# Nanobody variants against ribonuclease VapC

VapC is a bacterial ribonuclease, the toxin of VapBC toxin–antitoxin systems. The site modelled here was a mostly helical surface mixing hydrophobic and charged side chains.

Target sequence: MRFLLDTCVLSELLRAVPAQPVVDWIAAQEEVDLCISVLTVGEIHKGAEKVSDPARRTKIRKWLERDLTERFYGRILPIDIQVARVWGTVQAKAEANGRPMPAIDGLIAATAIAHDLTVVTRNTRDMEISGVSLLNPWTS

Starting nanobody: QLQLVESGGGLVQAGGSLRLSCTASGSAYSMGWFRQGPGKEREFVAVILKNGGTIYYVDSVKGRFTISRDNAKNTLYLQMNSLKSEDTAVYYCAAGFFPYDLFHYWGKGTRVTVSS

Here is the predicted structure of the unmutated complex.
């Protein structure tokens, strides 16, 4: 495992015409190198529950079950005690520098740091203060 | 950039068989076949996932067509048996990464003509 995919990457790939650099980046990776946080599962489930069209909501729920839970089996990273300790360290540093992270972003960064991973995201600015390795596939 | 190259198309009599191949320049999670008949929109034919055990077909080809893949060669196959004139189309290879039913790369197609 090398890369922790942020929710925005998965959301981009679901679009009718996703950004070509994101598609090309994913296509170049070995699947075993890709992982997601349990928080990303939660964010997608929350997004599905907010969809007003019942047919689209059902499709996203089936996608979550098949394409996330089953496909990423063994590559969905939990928030465990190791991640929580890293999060406390990283968040304290961010707060001391006057740049507190949103809680989910801080936990994503801490997960990646604890597992020596690169976070793949569109918005690298929100996690920069953590010192986590970051990659934005929209810009390369 | 993933490249997909189809082969194996041709002219065949109704009731006959053809085997299509598609070679990919890299690995993909889902690979599938689509077809576009004269004056028609492109339609789904079949998809197979990398695990080889998850396969879907359009109803009109069930029992006649078999999709398979060789992950070591990055090659997708379509065995087409009991061909009918309505199977006449350009057949396109497609590859996707996420989710299983969205395809991001397409081949240029191979023509299949079924004569009566």
């Amino acid at each position: 495992m090398r890369f922790l995919l942020d929710t925005c990457v998965l959301s981009e790939l679901l679009r009718a015409v996703p950004a070509q650099p994101v598609v090309d980046w994913i296509a170049a990776q070995e699947e075993v190198d890709l992982c997601i946080s349990v928080l990303t599962v939660g964010e997608i489930h929350k997004g599905a529950e907010k969809v007003s069209d019942p047919a689209r909501r059902t499709k996203i729920r089936k996608w979550l079950e098949r394409d996330l839970t089953e496909r990423f089996y063994g590559r969905i990273l939990p928030i465990d005690i190791q991640v929580a300790r890293v999060w406390g360290t990283v968040q304290a540093k961010a707060e001391a520098n006057g740049r507190p992270m949103p809680a989910i972003d801080g936990l994503i960064a801490a997960t990646a740091i604890a597992h020596d991973l690169t976070v793949v995201t569109r918005n690298t600015r929100d996690m920069e203060i953590s010192g986590v390795s970051l990659l934005n596939p929209w810009t390369s | 950039q993933l490249q997909l190259v189809e082969s194996g198309g041709g002219l065949v009599q109704a009731g006959g068989s053809l085997r299509l191949s598609c070679t990919a320049s890299g690995s993909a999670y889902s690979m599938g076949w689509f077809r576009q008949g004269p004056g028609k929109e492109r339609e789904f034919v079949a998809v197979i996932l990398k695990n080889g055990g998850t396969i879907y077909y359009v109803d009109s080809v069930k029992g006649r067509f078999t999709i398979s893949r060789d992950n070591a060669k990055n090659t997708l196959y379509l065995q087409m048996n009991s061909l009918k004139s309505e199977d006449t189309a350009v057949y396109y290879c497609a590859a996707g990464f996420f989710p299983y039913d969205l395809f991001h790369y397409w081949g240029k197609g191979t023509r299949v003509t079924v004569s009566s």

The target's Leu13, Leu14, Val23, Ile26, Ala27 and Trp63 formed the hydrophobic part of the site, while Asp24, Glu30, Glu31, Arg66, Asp67 and Arg71 supplied charge. Numbering is sequential along each chain and follows no antibody scheme.

All structures and outcomes came from computational prediction, with nothing measured at the bench. Each design was made from, and compared with, the best one so far, called the incumbent.

## Design 1

The binder received histidine in place of Tyr56 and asparagine in place of Phe97. Tyr56 had grazed the target's Arg66, while Phe97 had rested on Ile26 and Ala27 and hydrogen-bonded through its backbone to Arg71.

Predicted binding was far weaker, and no reliable pose emerged. Losing the hydrophobic ring at 97 may have mattered most, but the substitutions were not separated.

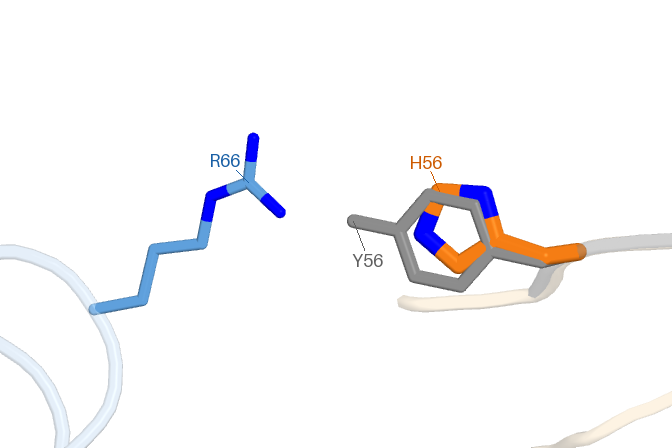
Histidine (orange) in place of Tyr56 (gray) near target Arg66 (blue), with the variant laid onto the incumbent's pose. Dashes in these pictures mark polar contacts in a single prediction; the text follows the consensus of the predictions, so the two can differ.

## Design 2

Glycine went in place of the binder's Phe98, and alanine in place of Pro99. Phe98 had contacted the target's Leu13, Asp67 and Leu68, and Pro99 had lain against Leu14, Trp63 and Asp67.

This design ranked far better and became the incumbent. The Gly98 backbone hydrogen-bonded to target Trp63, while Ala99 only brushed proline's former partners. Elsewhere, binder Ser27 and His104 gained hydrogen bonds to the target's backbone, though Tyr105 lost its bond to target Asp24. A smaller, more flexible pair probably let the loop settle better, although neither substitution could be credited alone.

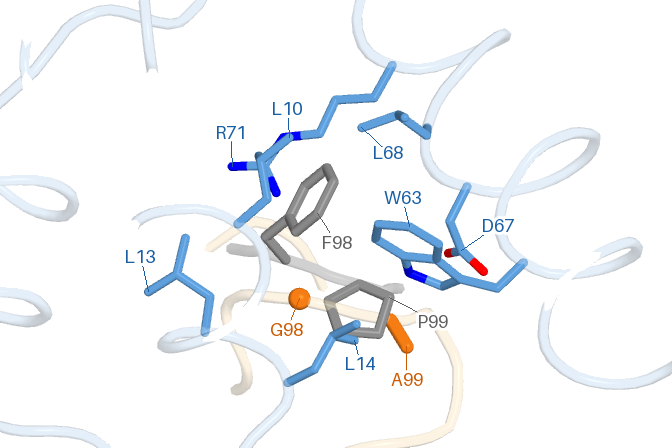
Glycine and alanine in place of Phe98 and Pro99, with target Leu13, Leu14, Trp63 and Asp67.

## Design 3

Glycine was tried in place of the binder's Ala99, which had lightly touched the target's Leu14, Trp63 and Asp67.

The variant was predicted to bind worse. Gly99 no longer reached Leu14, and binder Ser27 and His104 lost their hydrogen bonds to the target's backbone, although Tyr105 regained target Asp24. In this version of the loop, alanine's methyl group may have helped hold the arrangement steady.

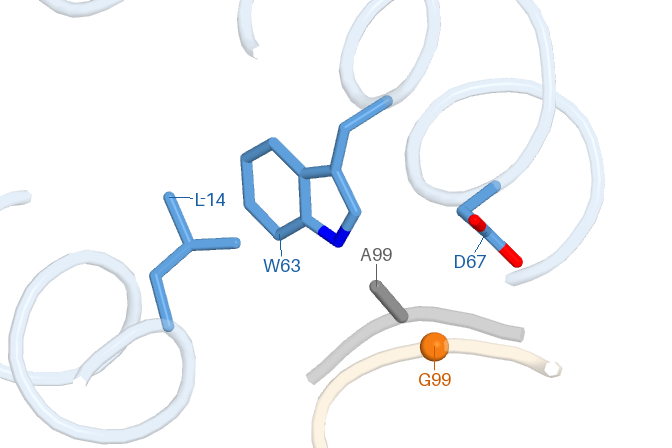
Glycine in place of Ala99, beside target Leu14, Trp63 and Asp67.

## Design 4

This binder carried tryptophan in place of Ser27 and glutamate in place of Leu49. Ser27 had shared a backbone-to-backbone hydrogen bond with target Ala27, and Leu49 had just reached target Asp67.

Together, the substitutions were expected to reduce affinity greatly. Trp27 lay against the target's Gln29 and Glu31 and bonded to the Gln29 backbone, but Glu49 brought a negative charge close to Asp67. Repulsion between the acids was a plausible cause, though the bulky tryptophan could have contributed.

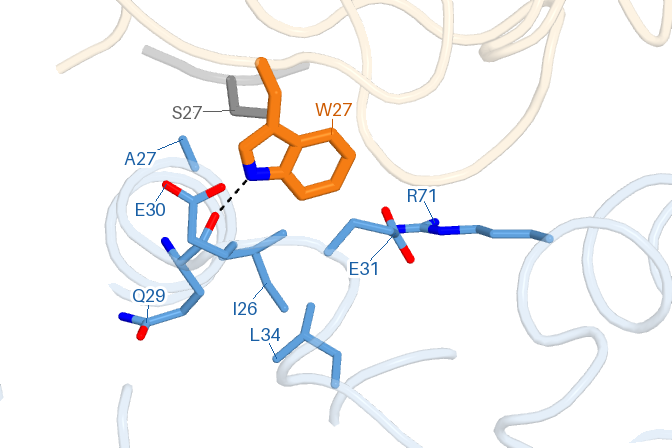
Tryptophan in place of Ser27, near target Ala27, Gln29 and Glu31.

## Design 5

Methionine was put in place of both Gly98 and His104 in the binder. The Gly98 backbone had bonded to target Trp63, while His104 had touched Pro18 and hydrogen-bonded to the backbones of Leu13 and Arg15.

The design ranked far worse and could not be placed on the target with confidence. Methionine cannot reproduce histidine's hydrogen bonds, and added bulk at 98 may also have disturbed the loop.

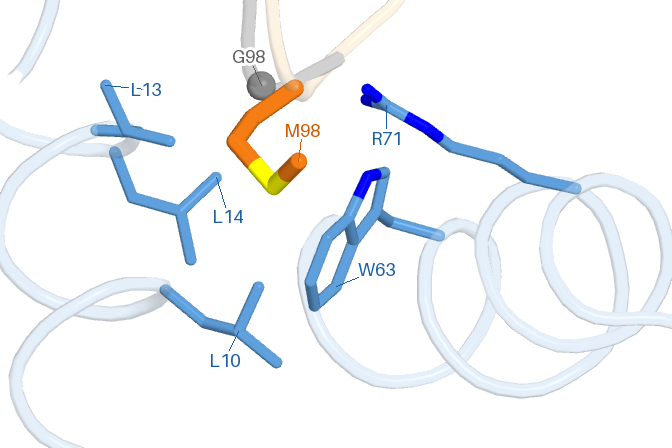
Methionine in place of Gly98, among target Leu13, Leu14 and Trp63.

## Design 6

The only substitution was asparagine in place of the binder's Leu102, which had leaned on target Leu14.

Predicted binding was stronger, making this the incumbent. Asn102 hydrogen-bonded to the backbone of target Leu13. Binder His104 settled against the target's Leu13 and Val23, and Tyr105 recovered its bond to Asp24, while bonds to the target's Ala27 and Arg15 were lost. The short amide probably suited the accessible backbone beside this hydrophobic patch.

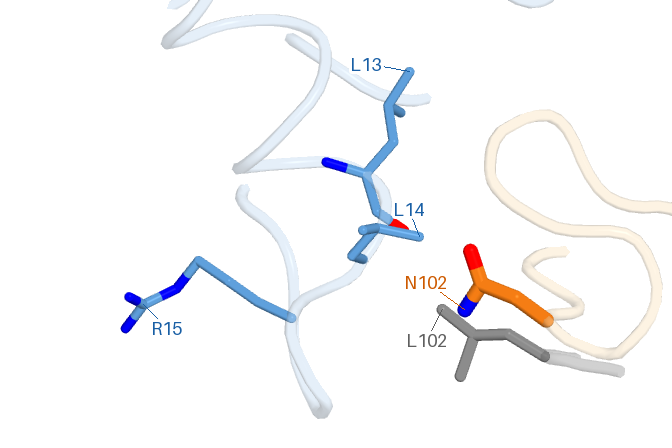
Asparagine in place of Leu102, alongside target Leu13, Leu14 and Arg15.

## Design 7

The binder took glutamine in place of Tyr29 and tryptophan in place of Gly98. Tyr29 had hydrogen-bonded to target Asp67 and packed against both it and Arg71. In the incumbent, Gly98 only skimmed the target's Leu13, Leu14, Trp63, Asp67 and Arg71.

The pair was predicted to weaken binding severely. With no trustworthy pose to inspect, both the loss of tyrosine's contacts and crowding at 98 remained possible explanations.

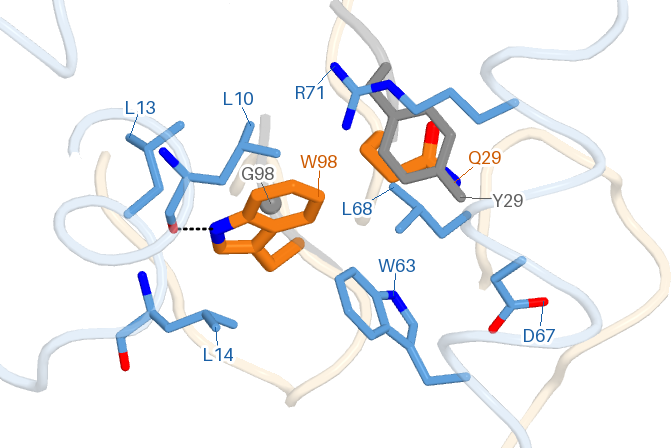
Tryptophan in place of Gly98 and glutamine in place of Tyr29, with target Trp63, Asp67 and Arg71.

## Design 8

Glutamine stood in place of the binder's Phe97, whose ring had covered the target's Ile26 and Ala27 while its backbone bonded to Arg71.

Predicted affinity fell sharply. Gln97 kept those same partners, and contacts elsewhere were both gained and lost, so the contact pattern explained little. A polar amide was probably a poor replacement for an aromatic ring on this nonpolar surface.

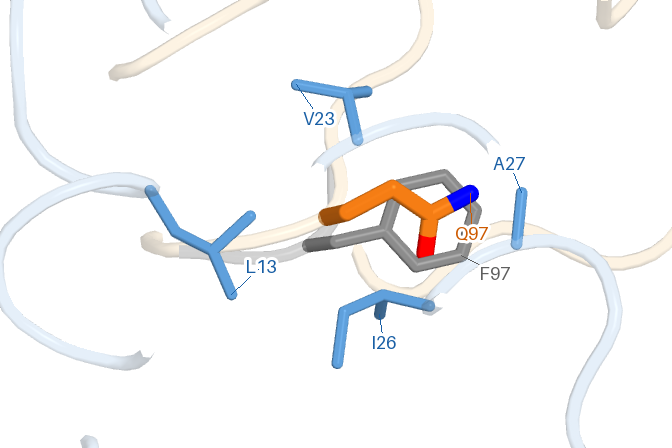
Glutamine in place of Phe97, facing target Val23, Ile26 and Ala27.

## Design 9

Here the binder had phenylalanine in place of Gly98 and glycine in place of Ala99. Both old residues had made only glancing contacts, including with the target's Leu14, Trp63 and Asp67.

The result ranked far below the incumbent. Phe98 packed against the target's Leu10, Leu14, Trp63, Leu68 and Arg71, yet binder Tyr29 lost its hydrogen bond and packing with Asp67. Accommodating the ring may have cost more than its new contacts returned, though the change at 99 could have shared the blame.

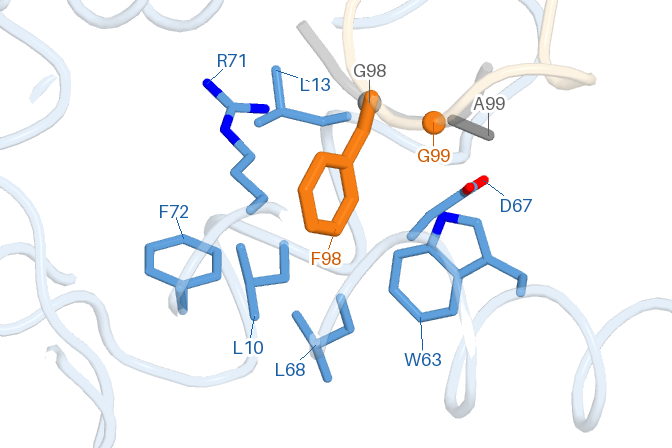
Phenylalanine and glycine in place of Gly98 and Ala99, amid target Leu10, Trp63, Asp67 and Leu68.

## Design 10

Tyrosine was introduced in place of the binder's Gly98, which had sat loosely by the target's Leu13, Leu14, Trp63, Asp67 and Arg71.

This variant was predicted to bind far worse. Tyr98 pressed against Leu13, Leu14 and Trp63, but target Asp67 lost its hydrogen bonds to binder Tyr29 and the Tyr100 backbone. As a lone substitution, it suggested that bulk at 98 was enough to pull neighbouring residues off Asp67.

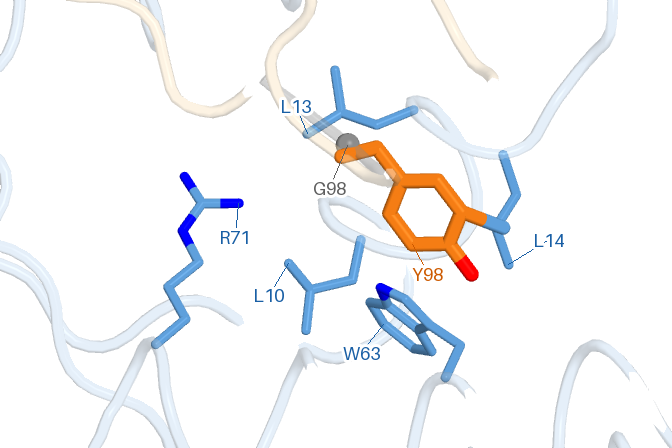
Tyrosine in place of Gly98, next to target Leu13, Leu14 and Trp63.

## Design 11

Arginine went in place of the binder's Tyr29, and methionine in place of His104. Tyr29 had engaged the target's Asp67 and Arg71, while His104 had bonded to the Leu13 backbone and rested on Leu13 and Val23.

Binding was predicted to be much weaker, and the pose was uncertain. Arginine might have paired with Asp67, but it could also have been repelled by Arg71. Losing histidine's hydrogen bond was another possible cause.

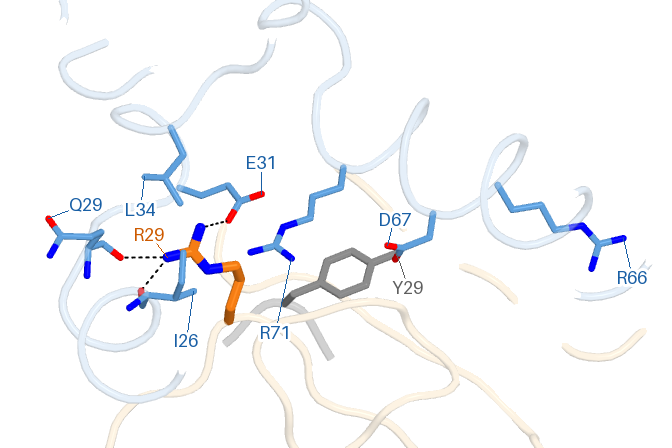
Arginine in place of Tyr29, near target Arg66, Asp67 and Arg71.

## Design 12

This binder combined glutamine in place of Tyr29 with leucine in place of Phe97. Tyr29 had contacted the target's Asp67 and Arg71, and Phe97 its Ile26, Ala27 and Arg71.

It ranked far worse, with no dependable model of the complex. Leucine preserved hydrophobic character at 97, but removing both aromatic rings probably stripped away too much packing.

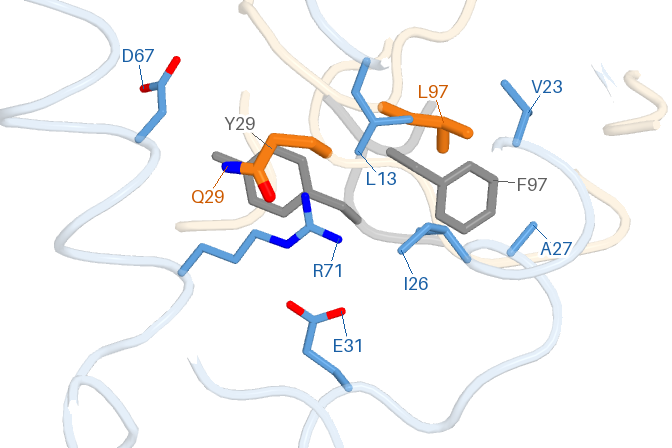
Leucine in place of Phe97 and glutamine in place of Tyr29, with target Ile26, Ala27, Asp67 and Arg71.

## Design 13

The binder's substitutions were arginine in place of Ser27 and glutamine in place of Asn102. Ser27 had grazed target Ala27, and Asn102 had bonded to the backbone of target Leu13.

A large loss of affinity was predicted. Arg27 formed a salt bridge with target Glu30, and Gln102 shifted its hydrogen bond to the backbone of target Leu14. Meanwhile, binder Tyr29 came off target Asp67, and Tyr100 off Arg66. The longer side chains may have shifted the binder away from more valuable contacts.

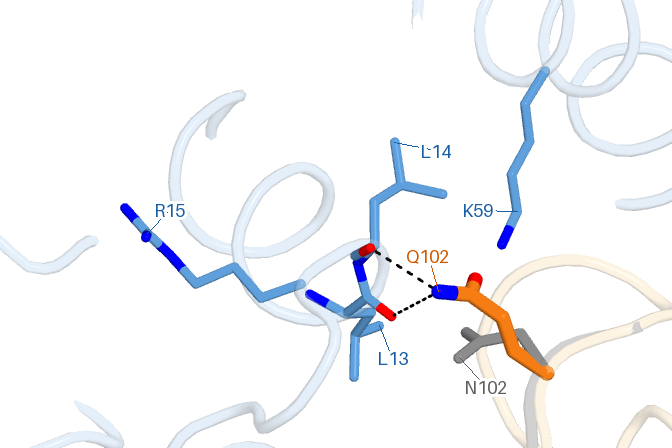
Glutamine in place of Asn102, beside target Leu13, Leu14 and Arg15.

## Design 14

Arginine was put in place of the binder's Lys50, and glutamine in place of Tyr56. Lys50 had just reached target Glu31, and Tyr56 had hydrogen-bonded to target Arg66.

The pair was expected to enhance affinity, and this design became the incumbent. Arg50 packed against Glu31, whereas Gln56 only brushed Arg66. Closer contact between opposite charges may have outweighed the lost hydrogen bond, but neither substitution was tested alone.

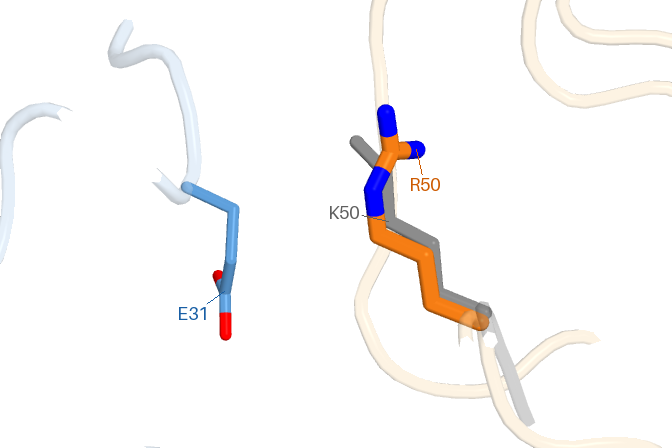
Arginine in place of Lys50, next to target Glu31.

## Design 15

Glycine in place of the binder's Ala99 was tried on the new incumbent, where alanine still lightly touched the target's Leu14, Trp63 and Asp67.

Predicted binding was essentially unchanged, so alanine stayed. Gly99 kept those light contacts, and binder Asn102 gained packing on Leu14. Unlike in design 3, no hydrogen bonds were lost, suggesting that the methyl group's value depended on its surroundings.

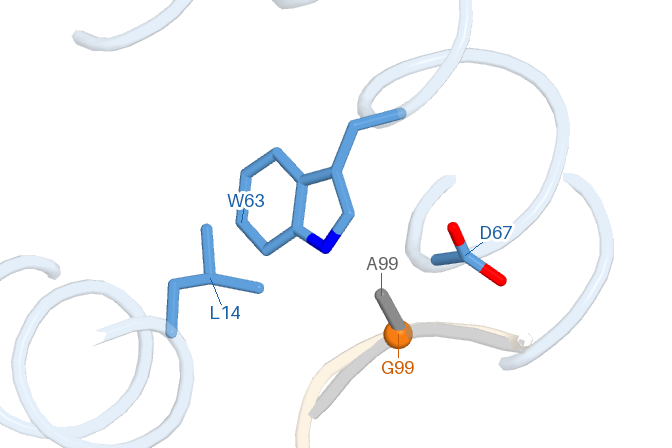
Glycine in place of Ala99, with target Leu14, Trp63 and Asp67.

## The best design and what the predictions favored

Design 14 was the best overall and ranked far better than the start. It carried Gly98 and Ala99 from design 2 and Asn102 from design 6, together with its own Arg50 and Gln56. Its interface was predicted with confidence.

Final sequence: QLQLVESGGGLVQAGGSLRLSCTASGSAYSMGWFRQGPGKEREFVAVILRNGGTIQYVDSVKGRFTISRDNAKNTLYLQMNSLKSEDTAVYYCAAGFGAYDNFHYWGKGTRVTVSS

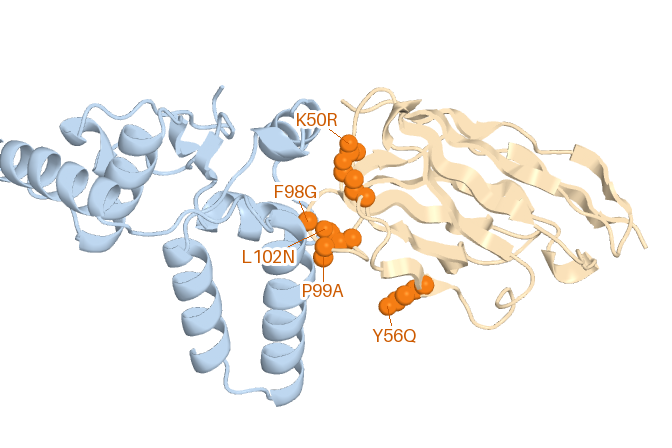
The final complex, with the target pale blue, the binder pale orange and side chains that differ from the start as orange spheres.

The predictions favored a binder anchored by aromatic residues. The clearest case was Phe97, on the target's Ile26 and Ala27. Binder Tyr29 engaged target Asp67 and Arg71, and His104 engaged Leu13 and Val23, although both were only replaced alongside other residues. Binder Tyr100, against target Arg66 and Asp67, and Tyr105, against Val23, Asp24 and Ala27, also carried the modelled interface but were never varied.

Between these anchors, the predictions favored small residues: glycine at 98, alanine at 99 (with glycine tolerated in one setting), and asparagine at 102 to meet the target's backbone. Arginine at 50, beside target Glu31, was favored together with glutamine at 56.

They disfavored bulk at 98, a polar side chain at 97 and, less certainly, an acid at 49. New packing or a new salt bridge did not rescue predicted binding in any design where the binder's Tyr29 lost its hold on the target's Asp67.